# Side-chain swaps in a nanobody designed against the UPF0339 protein ACIAD0721

Target, ACIAD0721: MSGWYEISQAKDGQYRFVLKAGNGEIILTSELYKAKASAENGIASVQKNSSDDARYERLVAKNDKPYFNLKAANHQVIGTSQFYASEQSRDKGIESVKNNGTTATVKDLTG

Starting nanobody: EVQLVESGGGLVQAGGSLRLSCVASGIDIEDEMIAWYRQPPGNERDWVATIWFEVLDYADSVKGRFTVSRDNAKNTLYLQMNSLEPEDTATYYCWDFFSKIWGQGTLVTVSS

Computed backbone of the complex, before any changes:
């Protein structure tokens, strides 16, 4: 039922994590990191910040699609959502990240 | 510029099959994290499936009926849809997580 993080390595050797809801849907994605430890620190930051509504930045993309960022206390973006079809869907995405982001479960797909 | 173009939608009777294509340009599809979503008429987009390297995830509603595959030489992602039901009627989109691009969508209508 609870979600999990997956950390993986891109073809160029950089690292990324995603947060998945319990059904497997990706609900938050990180940027690329040069070091695995940086991606792991990013996961820890999402775990710490995801339950706090004040950390969510609600945005509208260039094509008028709503999305959100999750930010750390220092205002750095630590994860970004997909572009949603509506504000209602974006807000449901925020609630999903709040519900799943505190999970301790991390699957390491680097290899 | 990154672009995703879906095709293969159409009218099909319940129990039938369709194969959708998502052709990518500006990225190498083998390096991308891509999902299929669908939007039934009058409803929100629903997640269908995600592919990342060899990891595949499917929504429960399509598991066992839908299969995602790639042809890296053609830079194309496929969604093979079998045992179609009227509830599968929707516009189907592909979404690339890294480039943050939606395709334009392809309409699938399943008649009873």
């Amino acid at each position: 039922m609870s979600g999990w993080y997956e950390i993986s390595q891109a073809k160029d050797g950089q690292y990324r994590f995603v947060l998945k809801a319990g059904n497997g849907e990706i609900i938050l994605t990180s940027e690329l990191y040069k070091a695995k430890a940086s991606a792991e620190n990013g996961i820890a930051s999402v775990q710490k910040n995801s339950s706090d509504d004040a950390r969510y930045e609600r945005l509208v993309a260039k094509n008028d699609k709503p999305y959100f960022n999750l930010k750390a206390a220092n205002h750095q973006v630590i994860g970004t959502s997909q572009f949603y079809a509506s504000e209602q869907s974006r807000d449901k995405g925020i609630e999903s990240v709040k519900n799943n982001g505190t999970t301790a479960t991390v699957k390491d797909l680097t290899g | 510029e990154v672009q995703l173009v879906e095709s293969g939608g159409g009218l099909v009777q319940a129990g039938g099959s369709l194969r959708l294509s998502c052709v990518a340009s500006g990225i190498d599809i083998e390096d991308e994290m891509i999902a299929w979503y669908r939007q039934p008429p009058g409803n929100e987009r629903d997640w269908v499936a995600t592919i990342w390297f060899e990891v595949l995830d499917y929504a429960d509603s399509v598991k066992g009926r839908f299969t995602v595959s790639r042809d890296n030489a053609k830079n194309t992602l496929y969604l093979q849809m079998n045992s179609l039901e009227p509830e599968d009627t929707a516009t189907y989109y592909c979404w690339d997580f890294f480039s943050k691009i939606w395709g334009q969508g392809t309409l699938v209508t399943v008649s009873s």

The site spanned several target strands, the loops bearing Lys11, Asn23 to Ile26 and Ser81 to Phe83, and a helix carrying Ser89 and Lys92. The nanobody met it with framework residues and all three complementarity-determining regions (CDRs). Residues are numbered sequentially along each chain, not by an antibody scheme.

All structures and binding outcomes here were computed, and none came from an assay. Each variant was made from, and compared with, the best design so far, termed the incumbent.

## 1. Tyr58Arg and Trp95Arg

Predicted binding was weaker with Tyr58Arg in CDR2 and Trp95Arg in CDR3. Trp95 had rested against target Gln82 and Phe83, whereas Tyr58 only grazed target Asn23. The variant could not be placed reliably. Replacing a packed ring with a charged chain was a plausible cause, although neither swap was tested alone.

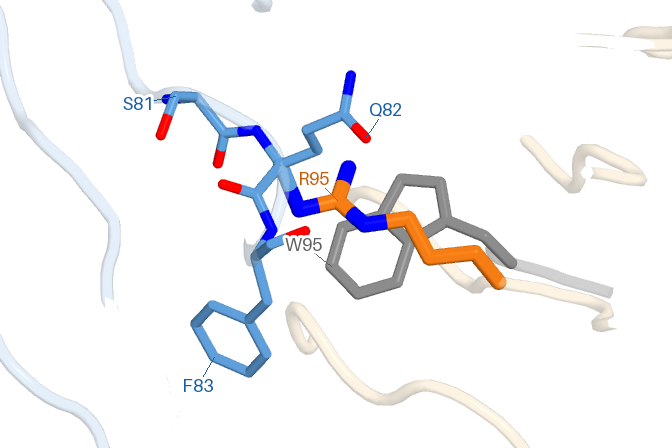
Trp95Arg beside target Ser81, Gln82 and Phe83, with the old side chain gray, the new one orange and target residues blue. In every panel, a dashed line is a polar contact in that particular model; the text goes by what most predictions agree on, which may be fewer bonds.

## 2. Asp57Ser and Trp95Tyr

Combining Asp57Ser in CDR2 with Trp95Tyr lowered the ranking and left the pose uncertain. Asp57 had formed a salt bridge with target Lys20, which neutral serine cannot do, and tyrosine offers target Gln82 and Phe83 less surface than tryptophan. Either loss could have mattered.

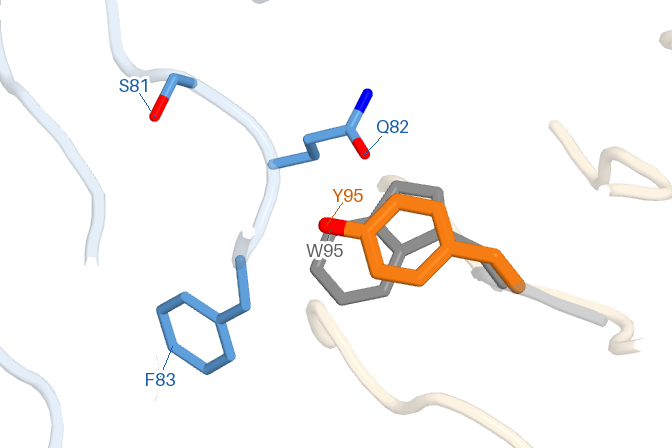
Trp95Tyr with target Ser81, Gln82 and Phe83.

## 3. Asp31Leu and Trp95Asp

The variant carrying Asp31Leu in CDR1 and Trp95Asp ranked lower, with no dependable pose. It removed an acid from beside target Lys11 and put one where a ring had met target Phe83, probably a poor chemical match in both places.

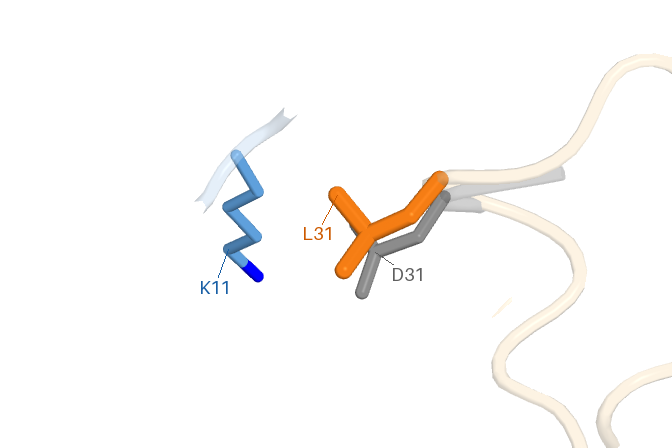
Asp31Leu near target Lys11, with the variant laid onto the earlier design's pose.

## 4. Asp57Tyr

On its own, Asp57Tyr made predicted binding far weaker. The aspartate had sat near the like charge of target Glu6 while pairing with target Lys20. No reliable pose emerged, suggesting that the salt bridge outweighed the repulsion, that the ring was too bulky, or both.

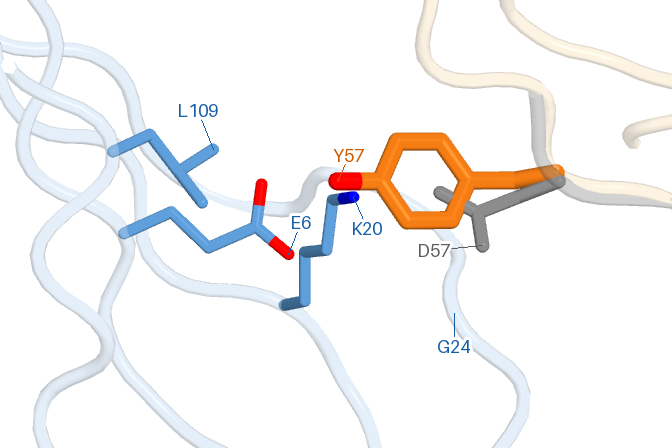
Asp57Tyr superimposed on the earlier design's pose, among target Glu6, Lys20, Gly24 and Leu109.

## 5. Phe98Val

Phe98Val in CDR3 ranked far higher and became the incumbent. Phenylalanine had lain against target Arg16, which valine scarcely reached, and binder Met33 lost its packing on target Val18 and Ile26. These diminished contacts did not explain the gain.

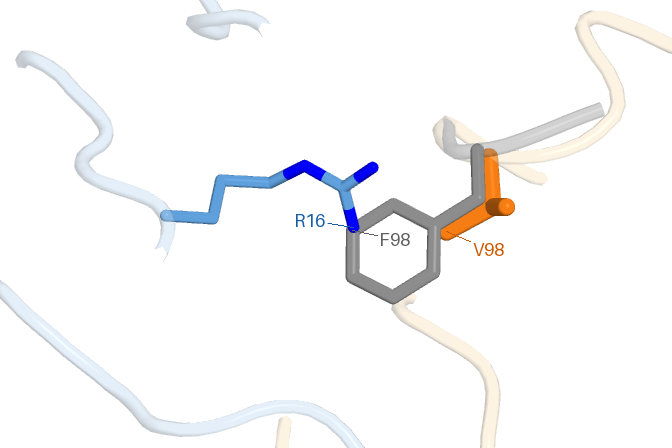
Phe98Val beside target Arg16.

## 6. Tyr58Phe and Phe97Leu

A large fall in rank followed Tyr58Phe and the CDR3 swap Phe97Leu. Position 58 lost its marginal contact with target Asn23, while leucine, like phenylalanine, met target Ile26. Target Lys11 switched its salt bridge from binder Asp31 to Glu30, binder Trp52 reached target Glu6, and binder Trp95 lost target Phe83. These conservative swaps thus appeared to shift the wider interface.

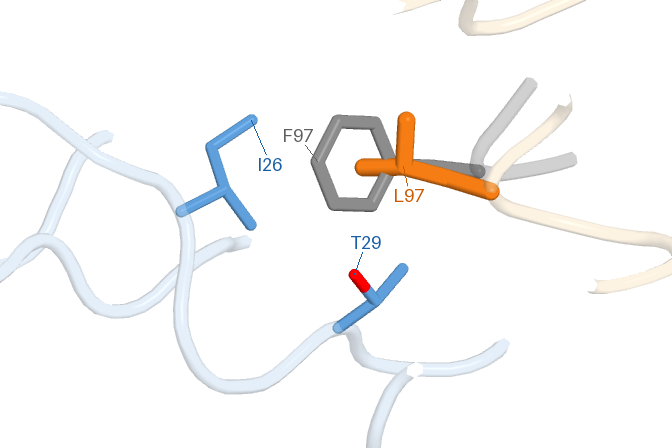
Phe97Leu with target Ile26 and Thr29.

## 7. Asp31Glu and Phe97Val

Together, Asp31Glu and Phe97Val gave much weaker predicted binding and no trustworthy pose. Glutamate kept the charge that had paired with target Lys11, but on a longer chain, while valine offered target Ile26 less surface. Their effects could not be separated.

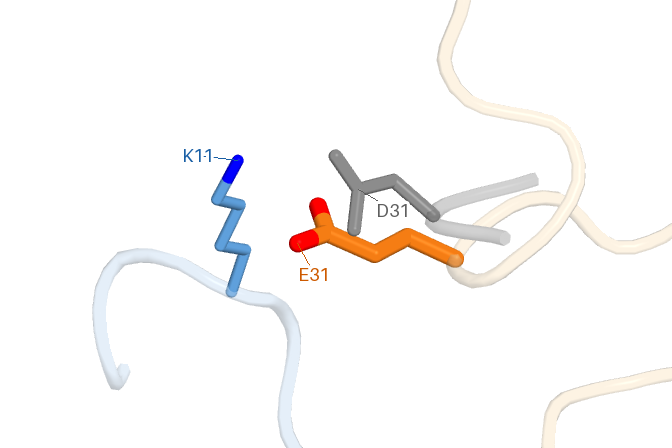
Asp31Glu near target Lys11, overlaid on the earlier design's pose.

## 8. Phe97Trp and Lys100Arg

Predicted binding grew stronger with Phe97Trp and Lys100Arg, and both CDR3 swaps were carried forward. Where phenylalanine had met only target Ile26, tryptophan also covered Thr29, Ser81 and Gln82. Arginine retained the lysine's contact with target Phe83, packed against Thr80, and hydrogen-bonded to Thr80 and the Ser81 backbone. Binder Met33 also regained target Val18. The broader ring and arginine's several hydrogen-bond donors both seemed suited to this patch, though neither could be credited alone.

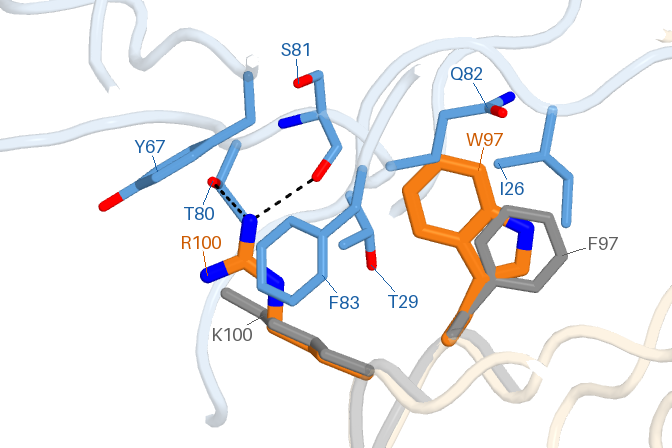
Phe97Trp and Lys100Arg among target Ile26, Thr29, Tyr67 and Thr80 to Phe83.

## 9. Glu30Asp

Glu30Asp in CDR1 left the ranking essentially unchanged and was not kept. Glutamate had made no persistent contact, whereas aspartate formed a salt bridge with target Lys11. That lysine already paired with binder Asp31 in the incumbent, so another acid may have added little.

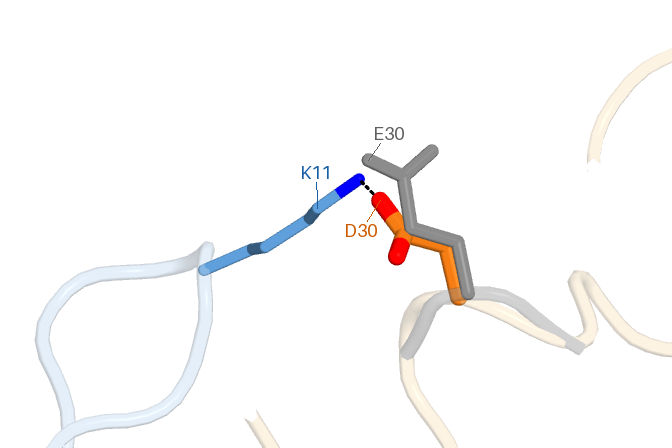
Glu30Asp beside target Lys11.

## 10. Asp57Thr and Trp97Tyr

The pairing of Asp57Thr with Trp97Tyr ranked far lower. Threonine touched target Gly24 and replaced the salt bridge to Lys20 with a hydrogen bond. Tyrosine kept target Ile26 but lost Thr29, Ser81 and Gln82. New packing of binder Phe53 against target Ser8 and Gln9 apparently did not compensate for the missing charge and smaller ring.

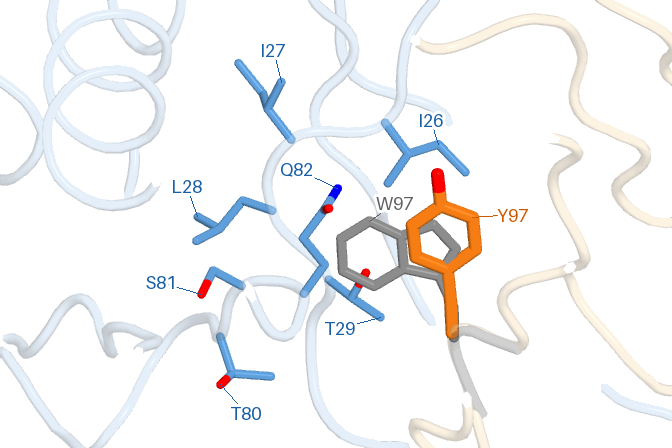
Trp97Tyr with target Ile26 to Thr29 and Thr80 to Gln82.

## 11. Asp31Tyr and Trp95Arg

With Asp31Tyr and Trp95Arg, predicted binding was far weaker and the complex could not be modelled with confidence. The swaps removed both the acid paired with target Lys11 and the ring lying on target Gln82 and Phe83, and either might account for the decline.

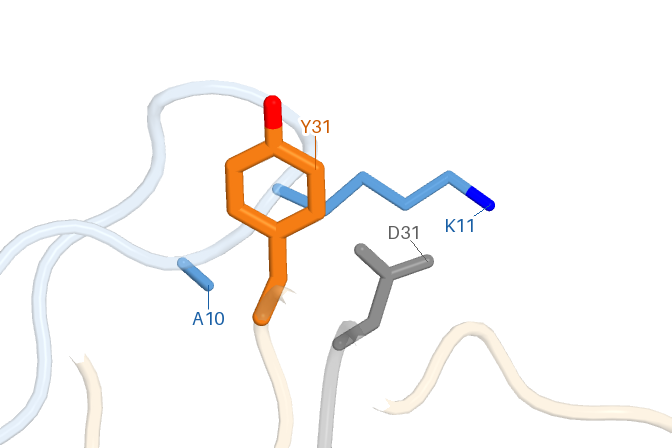
Asp31Tyr near target Ala10 and Lys11.

## 12. Trp52Leu and Glu54Thr

The CDR2 swaps Trp52Leu and Glu54Thr ranked higher, giving a new incumbent. Tryptophan had pressed against target Glu6, Ser8 and Val18, whereas leucine only brushed these and Leu109. Position 54 had no stable contact before or after, but binder Thr50 gained packing on target Ile26. Less bulk may have let CDR2 settle better, although removing the negative charge could also have contributed.

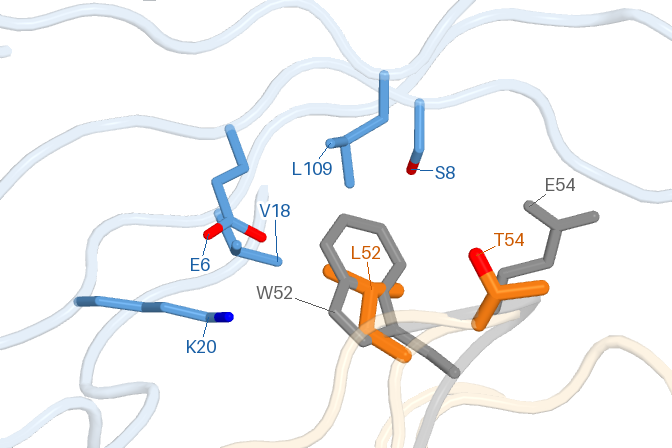
Trp52Leu and Glu54Thr with target Glu6, Ser8, Val18, Lys20 and Leu109.

## 13. Phe53Val and Trp97His

Introducing Phe53Val in CDR2 alongside Trp97His sent the ranking far lower. Phe53 had leaned on target Gln9, and Trp97 had spanned target Ile26, Thr29, Ser81 and Gln82. Both replacements were smaller, but without a credible pose, lost packing remained an inference.

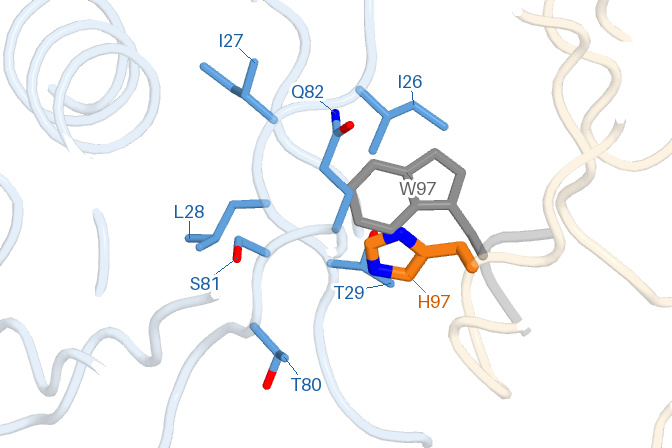
Trp97His among target Ile26 to Thr29 and Thr80 to Gln82.

## 14. Trp97His

Predicted binding was far weaker with Trp97His alone, and the pose was unresolved. This swap was therefore enough for a large loss without Phe53Val. Histidine's small, polar ring probably could not bridge the target loops bearing Ile26 and Gln82.

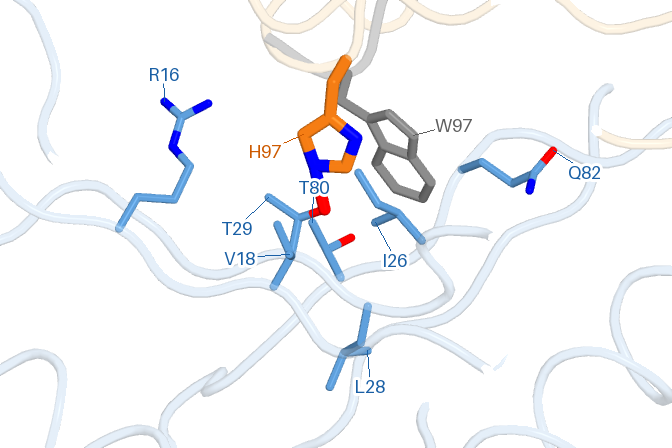
Trp97His with target Arg16, Val18, Ile26, Leu28, Thr29, Thr80 and Gln82.

## 15. Phe53Tyr

Phe53Tyr ranked about level with the incumbent, which was retained. Packing on target Gln9 gave way to packing on Ser8 and a hydrogen bond to the Gln9 backbone. The exchange seemed roughly even, perhaps because a polar group must give up water to form such a bond.

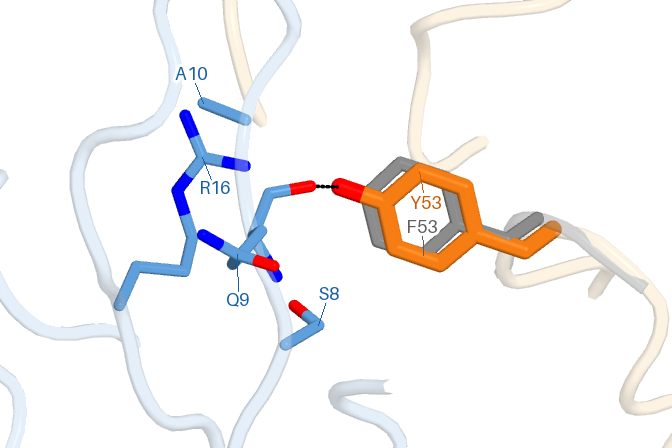
Phe53Tyr beside target Ser8, Gln9, Ala10 and Arg16.

## 16. Trp97Ser

The ranking dropped steeply with Trp97Ser, and no convincing pose was found. Serine's short side chain presumably left bare much of the target surface that tryptophan had covered at Ile26, Thr29, Ser81 and Gln82.

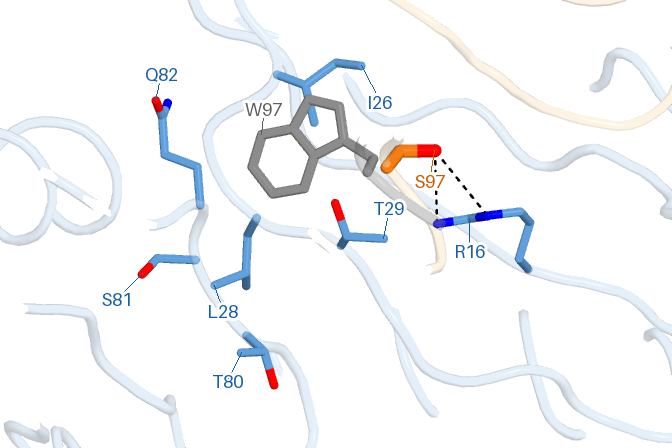
Trp97Ser with target Arg16, Ile26, Leu28, Thr29 and Thr80 to Gln82.

## 17. Met33Ile and Trp97Asp

Much weaker predicted binding resulted from Met33Ile in CDR1 together with Trp97Asp, and the placement was uncertain. Flexible methionine had lain against target Arg16 and Val18, where branched isoleucine might fit differently. Aspartate put a charge in place of the ring beside hydrophobic target Ile26. Earlier single swaps implicated position 97, leaving the effect of Met33Ile unknown.

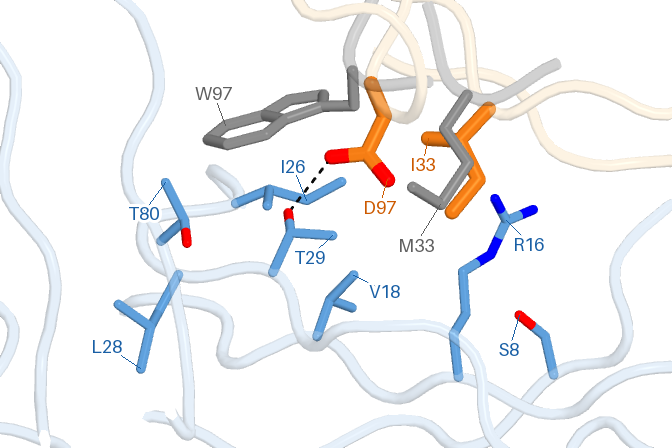
Trp97Asp and Met33Ile among target Ser8, Arg16, Val18, Ile26, Leu28, Thr29 and Thr80.

## 18. Trp95Tyr and Trp97Gln

The variant with Trp95Tyr and Trp97Gln ranked far lower. Tyrosine held target Gln82 but lost Phe83, and glutamine retained only target Ile26. Binder Thr50 and Trp102 lost their packing on target Ile26 and Lys65, respectively, although binder Val98 gained packing on target Arg16. Shrinking both side chains appeared to loosen the interface beyond CDR3.

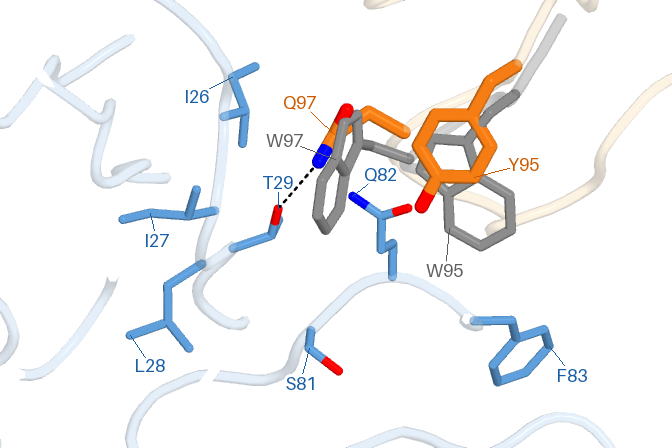
Trp97Gln and Trp95Tyr with target Ile26 to Thr29 and Ser81 to Phe83.

## The resulting design and the target's preferences

The best design overall was variant 12, which carried Trp52Leu, Glu54Thr, Phe97Trp, Phe98Val and Lys100Arg. It ranked far higher than the starting nanobody, and its interface was predicted with confidence.

Final nanobody: EVQLVESGGGLVQAGGSLRLSCVASGIDIEDEMIAWYRQPPGNERDWVATILFTVLDYADSVKGRFTVSRDNAKNTLYLQMNSLEPEDTATYYCWDWVSRIWGQGTLVTVSS

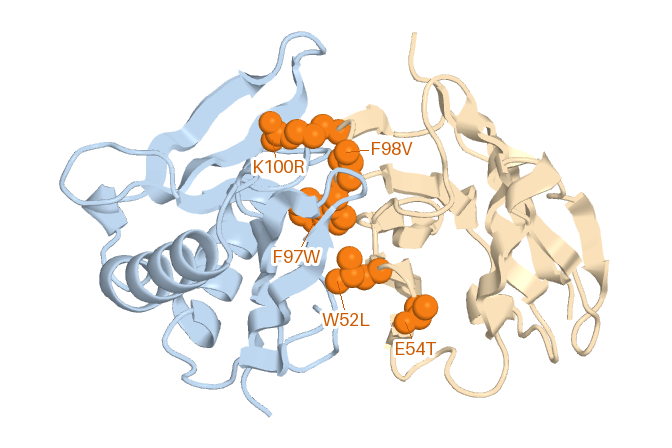
The whole final complex, with the target pale blue, the binder pale orange and side chains that differ from the start as orange spheres.

The predictions most clearly favored a broad aromatic side chain at binder position 97, where tryptophan spanned target Ile26, Thr29, Ser81 and Gln82. They also favored keeping Trp95 against target Gln82 and Phe83, and a hydrogen-bond donor, Arg100, beside target Thr80 and Ser81, although these positions were only changed in paired swaps. Aspartate was preferred at binder position 57, opposite target Lys20, and less certainly at 31, near target Lys11.

The framework supplied contacts that were never varied. Binder Tyr37 hydrogen-bonded to target Glu25 and Gln82, binder Glu44 paired with target Lys92, binder Trp47 covered target Asn23 to Glu25, and binder Trp102 met target Lys65 and the Phe83 backbone.

More contact was not always rewarded. The predictions favored valine over phenylalanine at binder position 98, and the smaller pair of Leu52 and Thr54, while new polar bonds from positions 30 and 53 made little difference. The changes they warned against were shrinking residue 97, replacing Trp95 with a smaller or charged side chain, and removing the acid that faced target Lys20.